Reading a minibinder interface with a Nocardia DUF3168 protein

The target is a DUF3168 domain-containing protein from Nocardia, possibly a single domain of it. The binding site covers one face of a helix, with neighbouring loops and strands.

Target sequence: MWPDSEAVVVALLDPIAYADTVIDEKTPLPCYQVNRVGGTDDGVTDRPVLQVAAFAATRAQAWTLAEQARRAILTSPGTSVAGVLVDNAQTAIGHQQIPEIDPDDRRVISSYVLSFRELST

Starting 74-residue minibinder: SPQRAREDMLNEALLRFWRRQLERAIAEGDLDLFEYAMERVASYARAVRRAEFRERFLDLIREFAPYYEELASQ

The two are predicted to dock like this:
């Protein structure tokens, strides 16, 4: 069984800031919210699309946090997580802010496509 | 080695993340999340190559297993 793709991305971001799949008003800033928002599956390889939202106290801090996450994800190929190799990582949608989302929200959102390969034991 | 240290750090992050999911499931009475999280942790215990982390994932299962009956009865 493959590890959950959301958990993998959370683990990659954990050294930078708190990361989880659920964020609420009590979550300390800065933080990341990670959710699978799509992907394709050919019966052999899962290619999830992971959305990463970076939340911080200021707009500038949110952009910095988002760039740190992008680097962590895009340099992850070759990394083993729970016996599973991150085989590929690509940006699906680059950093953006969405003005119609909650105006008190200091978030920068991006999306990534990952693929995984099981390592031989 | 730097690679081993990186893998250890990621396994630590996985342990922290799944503990949070189990705690959340108990607090919210969410049996579906509880079962899902327990299965993921069990999968990691089977897949991880380092004996230390295998035992830590297994310990997490043992710690939370008693809550299953309580959640299932709600």
């Amino acid at each position: 069984m493959w590890p959950d793709s959301e958990a993998v991305v959370v683990a990659l971001l954990d050294p930078i800031a708190y990361a989880d799949t659920v964020i609420d008003e009590k979550t300390p800033l800065p933080c990341y919210q990670v959710n699978r928002v799509g992907g394709t599956d050919d019966g052999v390889t899962d290619r999830p699309v992971l959305q990463v939202a970076a939340f911080a106290a200021t707009r500038a801090q949110a952009w910095t946090l988002a760039e740190q996450a992008r680097r962590a994800i895009l340099t992850s190929p070759g990394t083993s997580v729970a016996g599973v190799l991150v085989d590929n990582a690509q940006t699906a949608i680059g950093h953006q802010q969405i003005p119609e989302i909650d105006p008190d929200d200091r978030r920068v959102i991006s999306s990534y496509v990952l693929s995984f390969r099981e390592l031989s034991t | 080695s730097p690679q081993r240290a990186r893998e250890d750090m990621l396994n630590e992050a996985l342990l922290r993340f799944w503990r949070r999911q189990l705690e959340r499931a108990i607090a919210e009475g969410d049996l579906d999340l509880f079962e899902y999280a327990m299965e993921r942790v069990a999968s990691y215990a089977r897949a991880v190559r380092r004996a230390e982390f295998r035992e830590r994932f297994l310990d997490l299962i043992r710690e939370f297993a008693p809550y299953y009956e309580e959640l299932a009865s709600q």

All structures and effects on binding here are computational calls, not measurements. Every swap is in the binder, and each candidate is built from and compared with the reference, the best design so far.

The first candidate swaps Q to R at position 21, where the helix 1 glutamine hydrogen-bonds to target D20. Would you keep it or drop it?

Prediction: Drop it; binding suffers badly. R21 forms a salt bridge with target D20 and a hydrogen bond to T21, but binder F17 loses target T21 and binder R20 loses its hydrogen bond to target Y18. The longer arginine may crowd its neighbours.

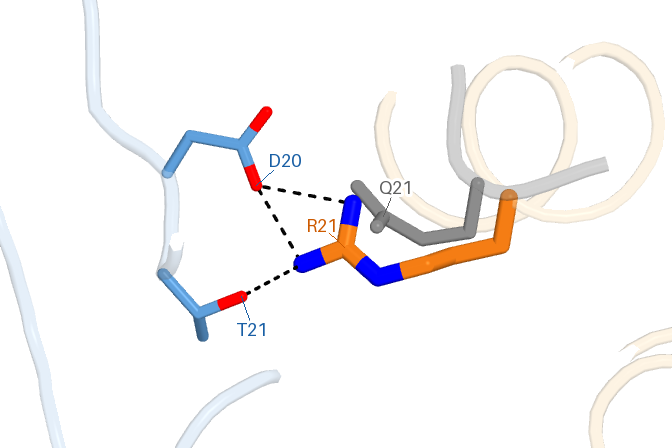
Q to R at position 21 near target D20 and T21, with old side chains gray, new ones orange and target residues blue. Each close-up shows one of several predicted models, with close polar atoms joined by dashes; the text counts only contacts that most of the models share.

Next come R to F at positions 16 and 24, and R to W at position 49. In helix 1, R16 pairs with target D14, while R24 pairs with D20 and touches V22; loop residue R49 has no steady partner. Keep, cut, or indifferent?

Prediction: Cut; binding worsens sharply, with no reliable docking. Aromatic rings cannot replace salt bridges, a plausible cause, though no swap is tested alone here.

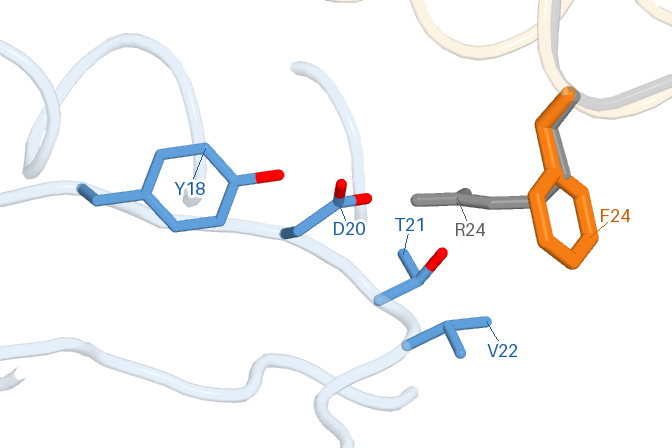
R to F at position 24, overlaid on the reference pose near target Y18, D20, T21 and V22.

Take R to K at position 24, Y to F at position 44 and V to L at position 48. R24 pairs with target D20, Y44 in helix 2 rests against P3 and A82, and loop residue V48 grazes A82. Is the expected binding tighter or looser?

Prediction: Much looser, and the complex is uncertain. Each swap is chemically mild, and the responsible one cannot be singled out.

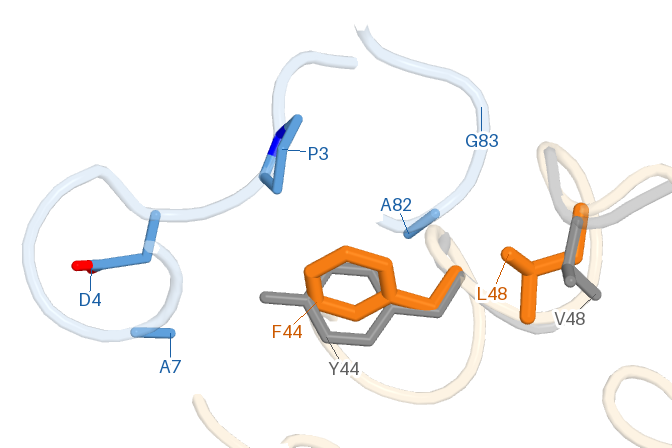
Y to F at position 44 and V to L at position 48, overlaid on the reference pose near target P3 and A82.

In helix 2, A47 skims target A82 and G83. Is predicted binding preserved, improved, or reduced following A to G at position 47?

Prediction: Improved, and this becomes the reference. G47 still only skims those residues. Binder R6 gains a hydrogen bond to the target T75 backbone and binder E7 one to target S80, while binder L14 loses target V81. Removing the methyl group may let the binder settle differently.

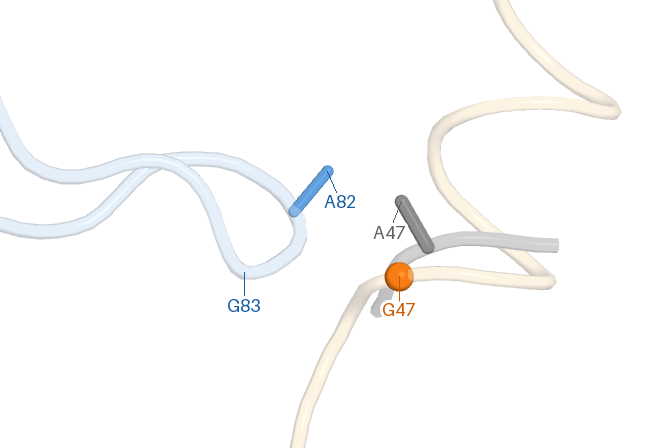
A to G at position 47 near target A82 and G83.

F53, in helix 3, has no steady target contact. Does F to L at position 53 give a stronger predicted binder?

Prediction: No, a weaker one. L53 also stays off the target, yet binder L10 and L14 both lose target A11. The ring may support the binder's own fold.

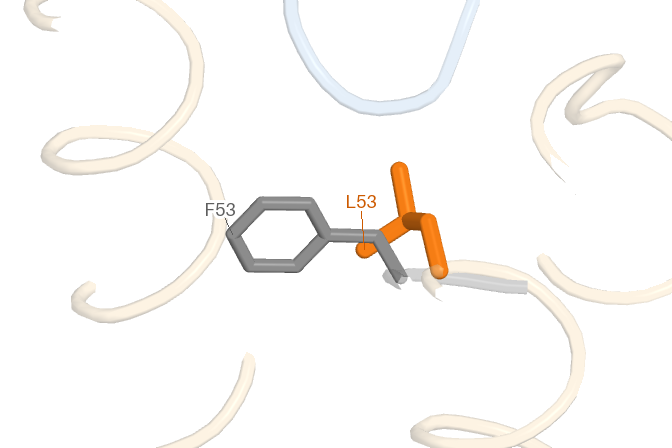
F to L at position 53, with no target residue close enough to draw.

F17, in helix 1, lies against target A7, V10 and T21. Would you keep or drop F to H at position 17?

Prediction: Drop it; binding suffers severely, and no dependable complex emerges. The smaller, more polar ring probably suits this largely nonpolar patch poorly.

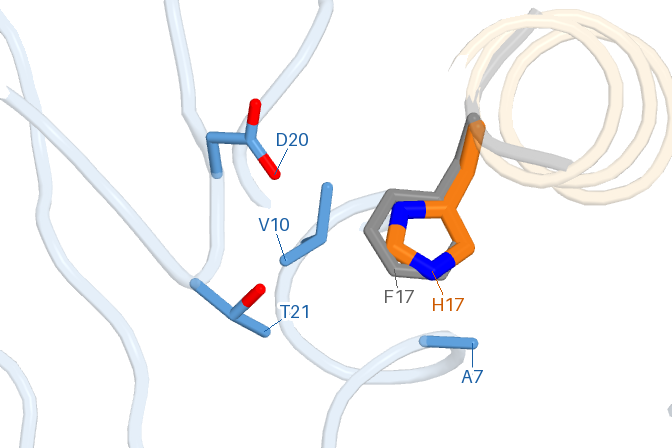
F to H at position 17, overlaid on the reference pose near target A7, V10 and T21.

Consider Q to M at position 21, Y to E at position 44 and G to E at position 47. Q21 now just brushes target D20, Y44 meets P3 and A82, and G47 skims A82 and G83. What is your call: keep, cut, or indifferent?

Prediction: Cut; binding worsens greatly, and placement is uncertain. Glutamates beside a nonpolar surface could be costly, but their effect is entangled with the methionine's.

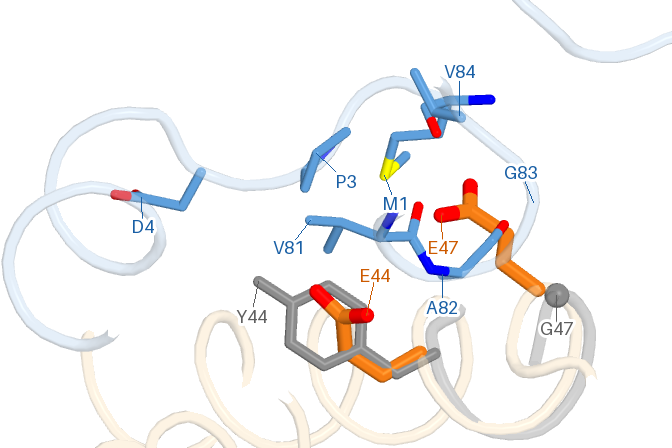
Y to E at position 44 and G to E at position 47, overlaid on the reference pose near target P3, A82 and G83.

Loop residue V48 grazes target A82. Should V to E at position 48 make a tighter or a looser binder?

Prediction: Far looser, with no trustworthy docking. Even a light contact may mark a spot where a carboxylate would lose water without gaining a partner.

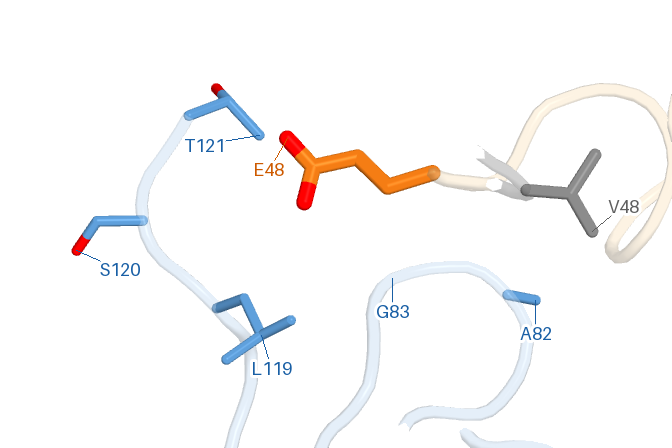
V to E at position 48, overlaid on the reference pose near target A82, G83 and L119.

R24 forms a salt bridge with target D20. Is modelled binding preserved, improved, or reduced following R to A at position 24?

Prediction: Greatly reduced, and the binder finds no clear position. Alanine removes both charge and reach. Since lysine and phenylalanine also appear in poor candidates, arginine itself may matter, though only alanine is tested alone.

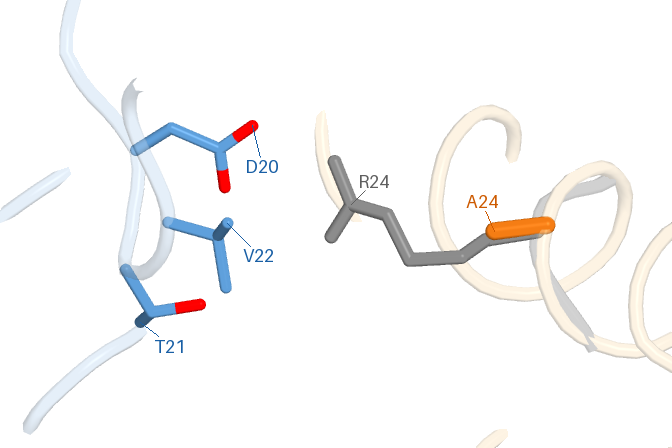
R to A at position 24, overlaid on the reference pose near target D20, T21 and V22.

Return to F17, against target A7, V10 and T21. Is F to Y at position 17 expected to bind more strongly?

Prediction: No, far more weakly. Y17 keeps target A7 and V10 but loses T21, and binder Y44 loses target P3. As with histidine, added polarity seems unwelcome.

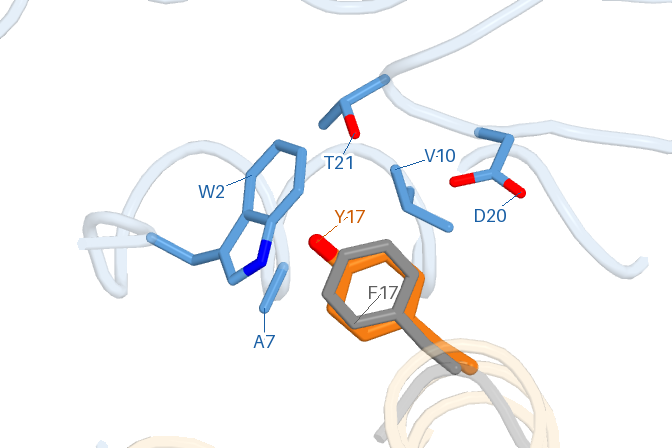
F to Y at position 17 near target A7, V10 and T21.

L10, in helix 1, touches target A11 and V81. Would you keep or drop L to M at position 10?

Prediction: Either way; binding hardly shifts, and the reference retains leucine. M10 holds those contacts and also reaches target L12 and T79. The patch apparently accepts either nonpolar chain, and extra contacts bring no clear gain.

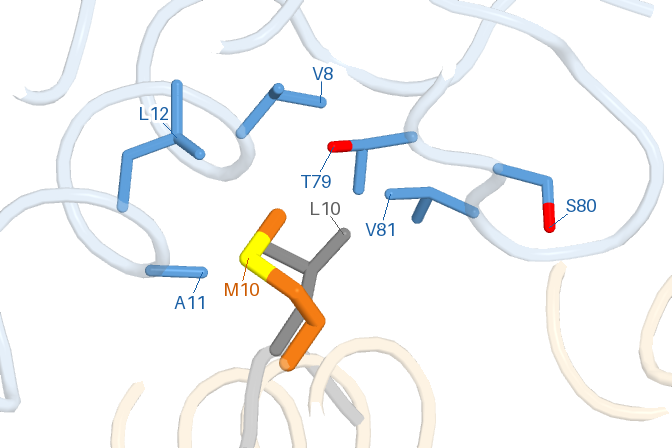
L to M at position 10 near target A11, L12, T79 and V81.

M9, in helix 1, leans on target P15. For M to A at position 9, is it keep, cut, or indifferent?

Prediction: Cut; binding worsens sharply. A9 has no steady partner, and binder R6, E7 and R40 lose hydrogen bonds to the target. Methionine's reach to the proline ring probably steadies the helix.

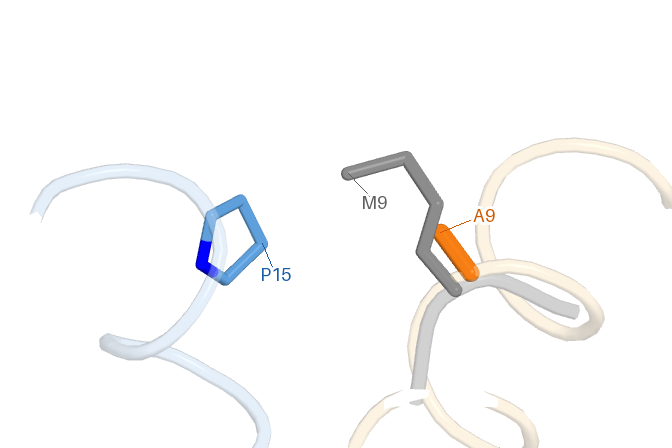
M to A at position 9 near target P15.

Loop residue R50 makes no steady target contact. Is R to S at position 50 a tighter or a looser binder in the model?

Prediction: Tighter, so it becomes the reference. S50 has no partner either. Binder N11 gains a hydrogen bond to the target A82 backbone and binder L14 regains target V81, while binder E39 and Y44 ease off target M1 and P3, respectively. The contacts offer no clear explanation.

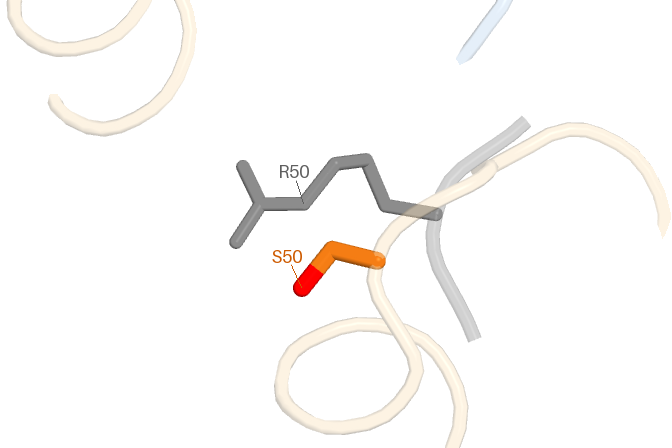
R to S at position 50, with no target residue close enough to draw.

Now take F to I at position 17, W to Q at position 18 and R to Q at position 20, all in helix 1. F17 covers target A7, V10 and T21, and W18 meets D4 and A7. R20 pairs with target D20 and hydrogen-bonds to Y18 and the A19 backbone. Is predicted binding preserved, improved, or reduced?

Prediction: Heavily reduced, with no settled complex. Losing aromatic surface and a salt bridge together is the likely cause, but their shares are unknown.

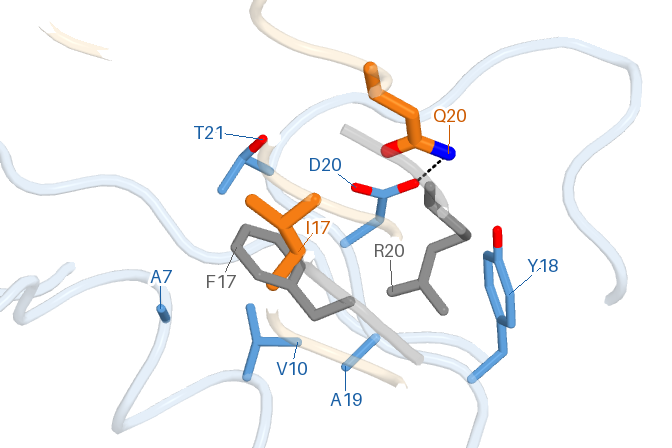
F to I at position 17 and R to Q at position 20 near target A7, V10, Y18 and D20.

Also in helix 1, consider E to D at position 7, L to W at position 10 and L to P at position 14. E7 hydrogen-bonds to the target S80 backbone, L10 touches L12 and V81, and L14 touches A7, A11 and V81. Is the predicted binder stronger?

Prediction: No, much weaker, and its placement is unreliable. Proline may disrupt the helix and tryptophan may be too bulky, though neither is tested separately.

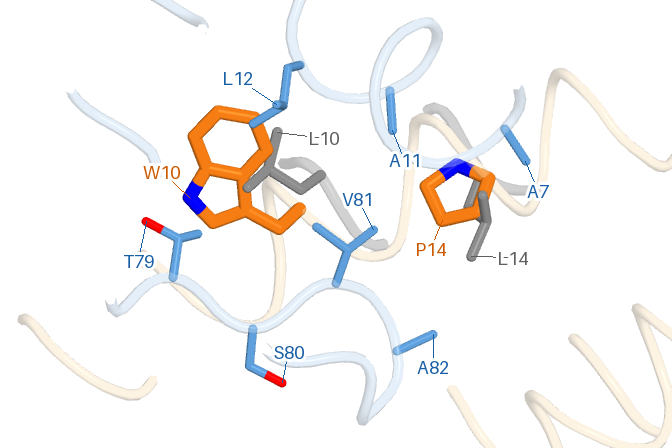
L to W at position 10 and L to P at position 14, overlaid on the reference pose near target A7, A11 and V81.

E39, in helix 2, lightly brushes target M1. Would you keep or drop E to R at position 39?

Prediction: Drop it; binding suffers. R39 has no steady partner, and binder L10 and N11 lose target V81 and A82, respectively. Reversing the charge beside binder R40 might unsettle the helix.

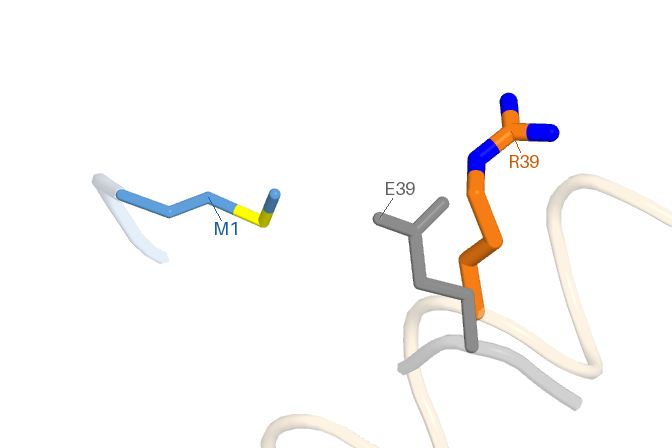
E to R at position 39 near target M1.

Q3, early in helix 1, grazes target G78. What is your call on Q to T at position 3: keep, cut, or indifferent?

Prediction: Cut; binding worsens greatly. T3 makes no steady contact, and binder V48 and F57 lose target A82. Threonine is less suited to helices, but the local contacts do not explain so large an effect.

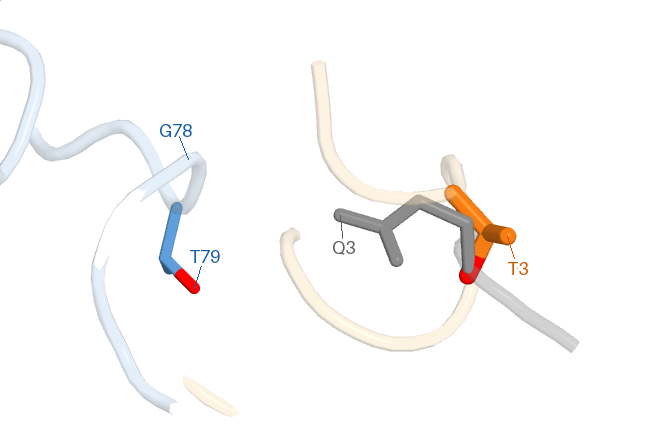
Q to T at position 3 near target G78 and T79.

Take Q to H at position 3, L to F at position 14 and R to Q at position 16. Q3 grazes target G78, L14 fits against A7, A11 and V81, and R16 pairs with D14. Is the expected binding tighter or looser?

Prediction: Far looser, without a dependable complex. Crowding at position 14 and the lost salt bridge are plausible causes, and position 3 may also contribute.

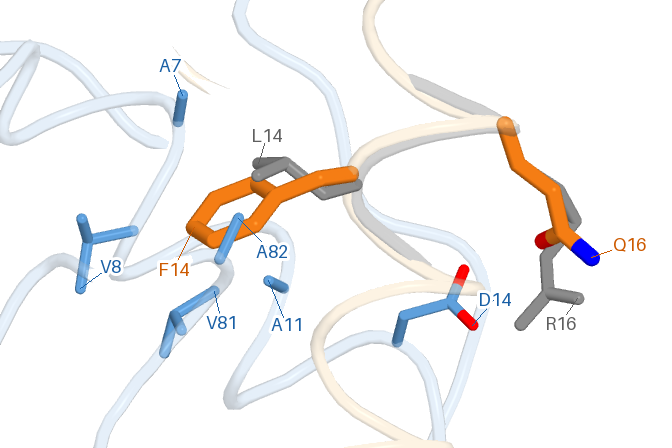
L to F at position 14 and R to Q at position 16, overlaid on the reference pose near target A11, D14 and V81.

In helix 1, consider R to Q at position 4, N to S at position 11 and E to A at position 12. N11 touches target A82 and hydrogen-bonds to its backbone; the others have no steady partners. Is modelled binding preserved, improved, or reduced?

Prediction: Improved, and all are carried forward. S11 only grazes target A82, Q4 and A12 stay off the target, and binder E7 loses its packing against target S80. The contacts do not explain the gain, and no single swap can be credited.

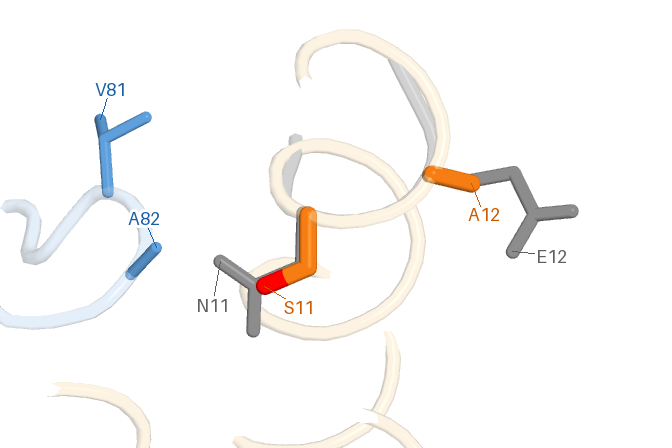
N to S at position 11 and E to A at position 12 near target V81 and A82.

This candidate is the best overall, with a confidently modelled interface and far better predicted binding than the start. It carries the new residues Q4, S11, A12, G47 and S50.

Final sequence: SPQQAREDMLSAALLRFWRRQLERAIAEGDLDLFEYAMERVASYARGVRSAEFRERFLDLIREFAPYYEELASQ

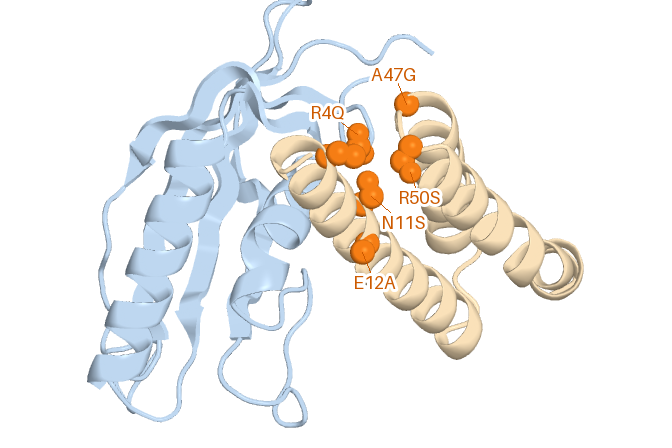
The final complex, with the target pale blue, the binder pale orange and side chains that differ from the start as orange spheres.

The predictions favor a nonpolar face on binder helix 1: M9 reaching target P15, leucine or methionine at position 10 near target A11 and V81, and F17 over target A7, V10 and T21. Binder L14 and W18 complete that face, though they are changed only in combinations.

Along the edge, the favored design matches target acids with binder R16 at D14, and with binder R20, R24 and neutral Q21 at D20. Of the arginines, R24 has the most direct support. Binder Y36 and R40, both untested, meet target D4. Around target A82, the predictions favor uncharged binder residues: Y44, a small G47, V48 and F57.

They disfavor a more polar ring at binder position 17, alanine at 9 or 24, arginine at 21 or 39, and glutamate at 48. Peripheral positions also count: the predictions favor keeping Q3 and F53, and every improving candidate leaves the main helix 1 contact residues unchanged.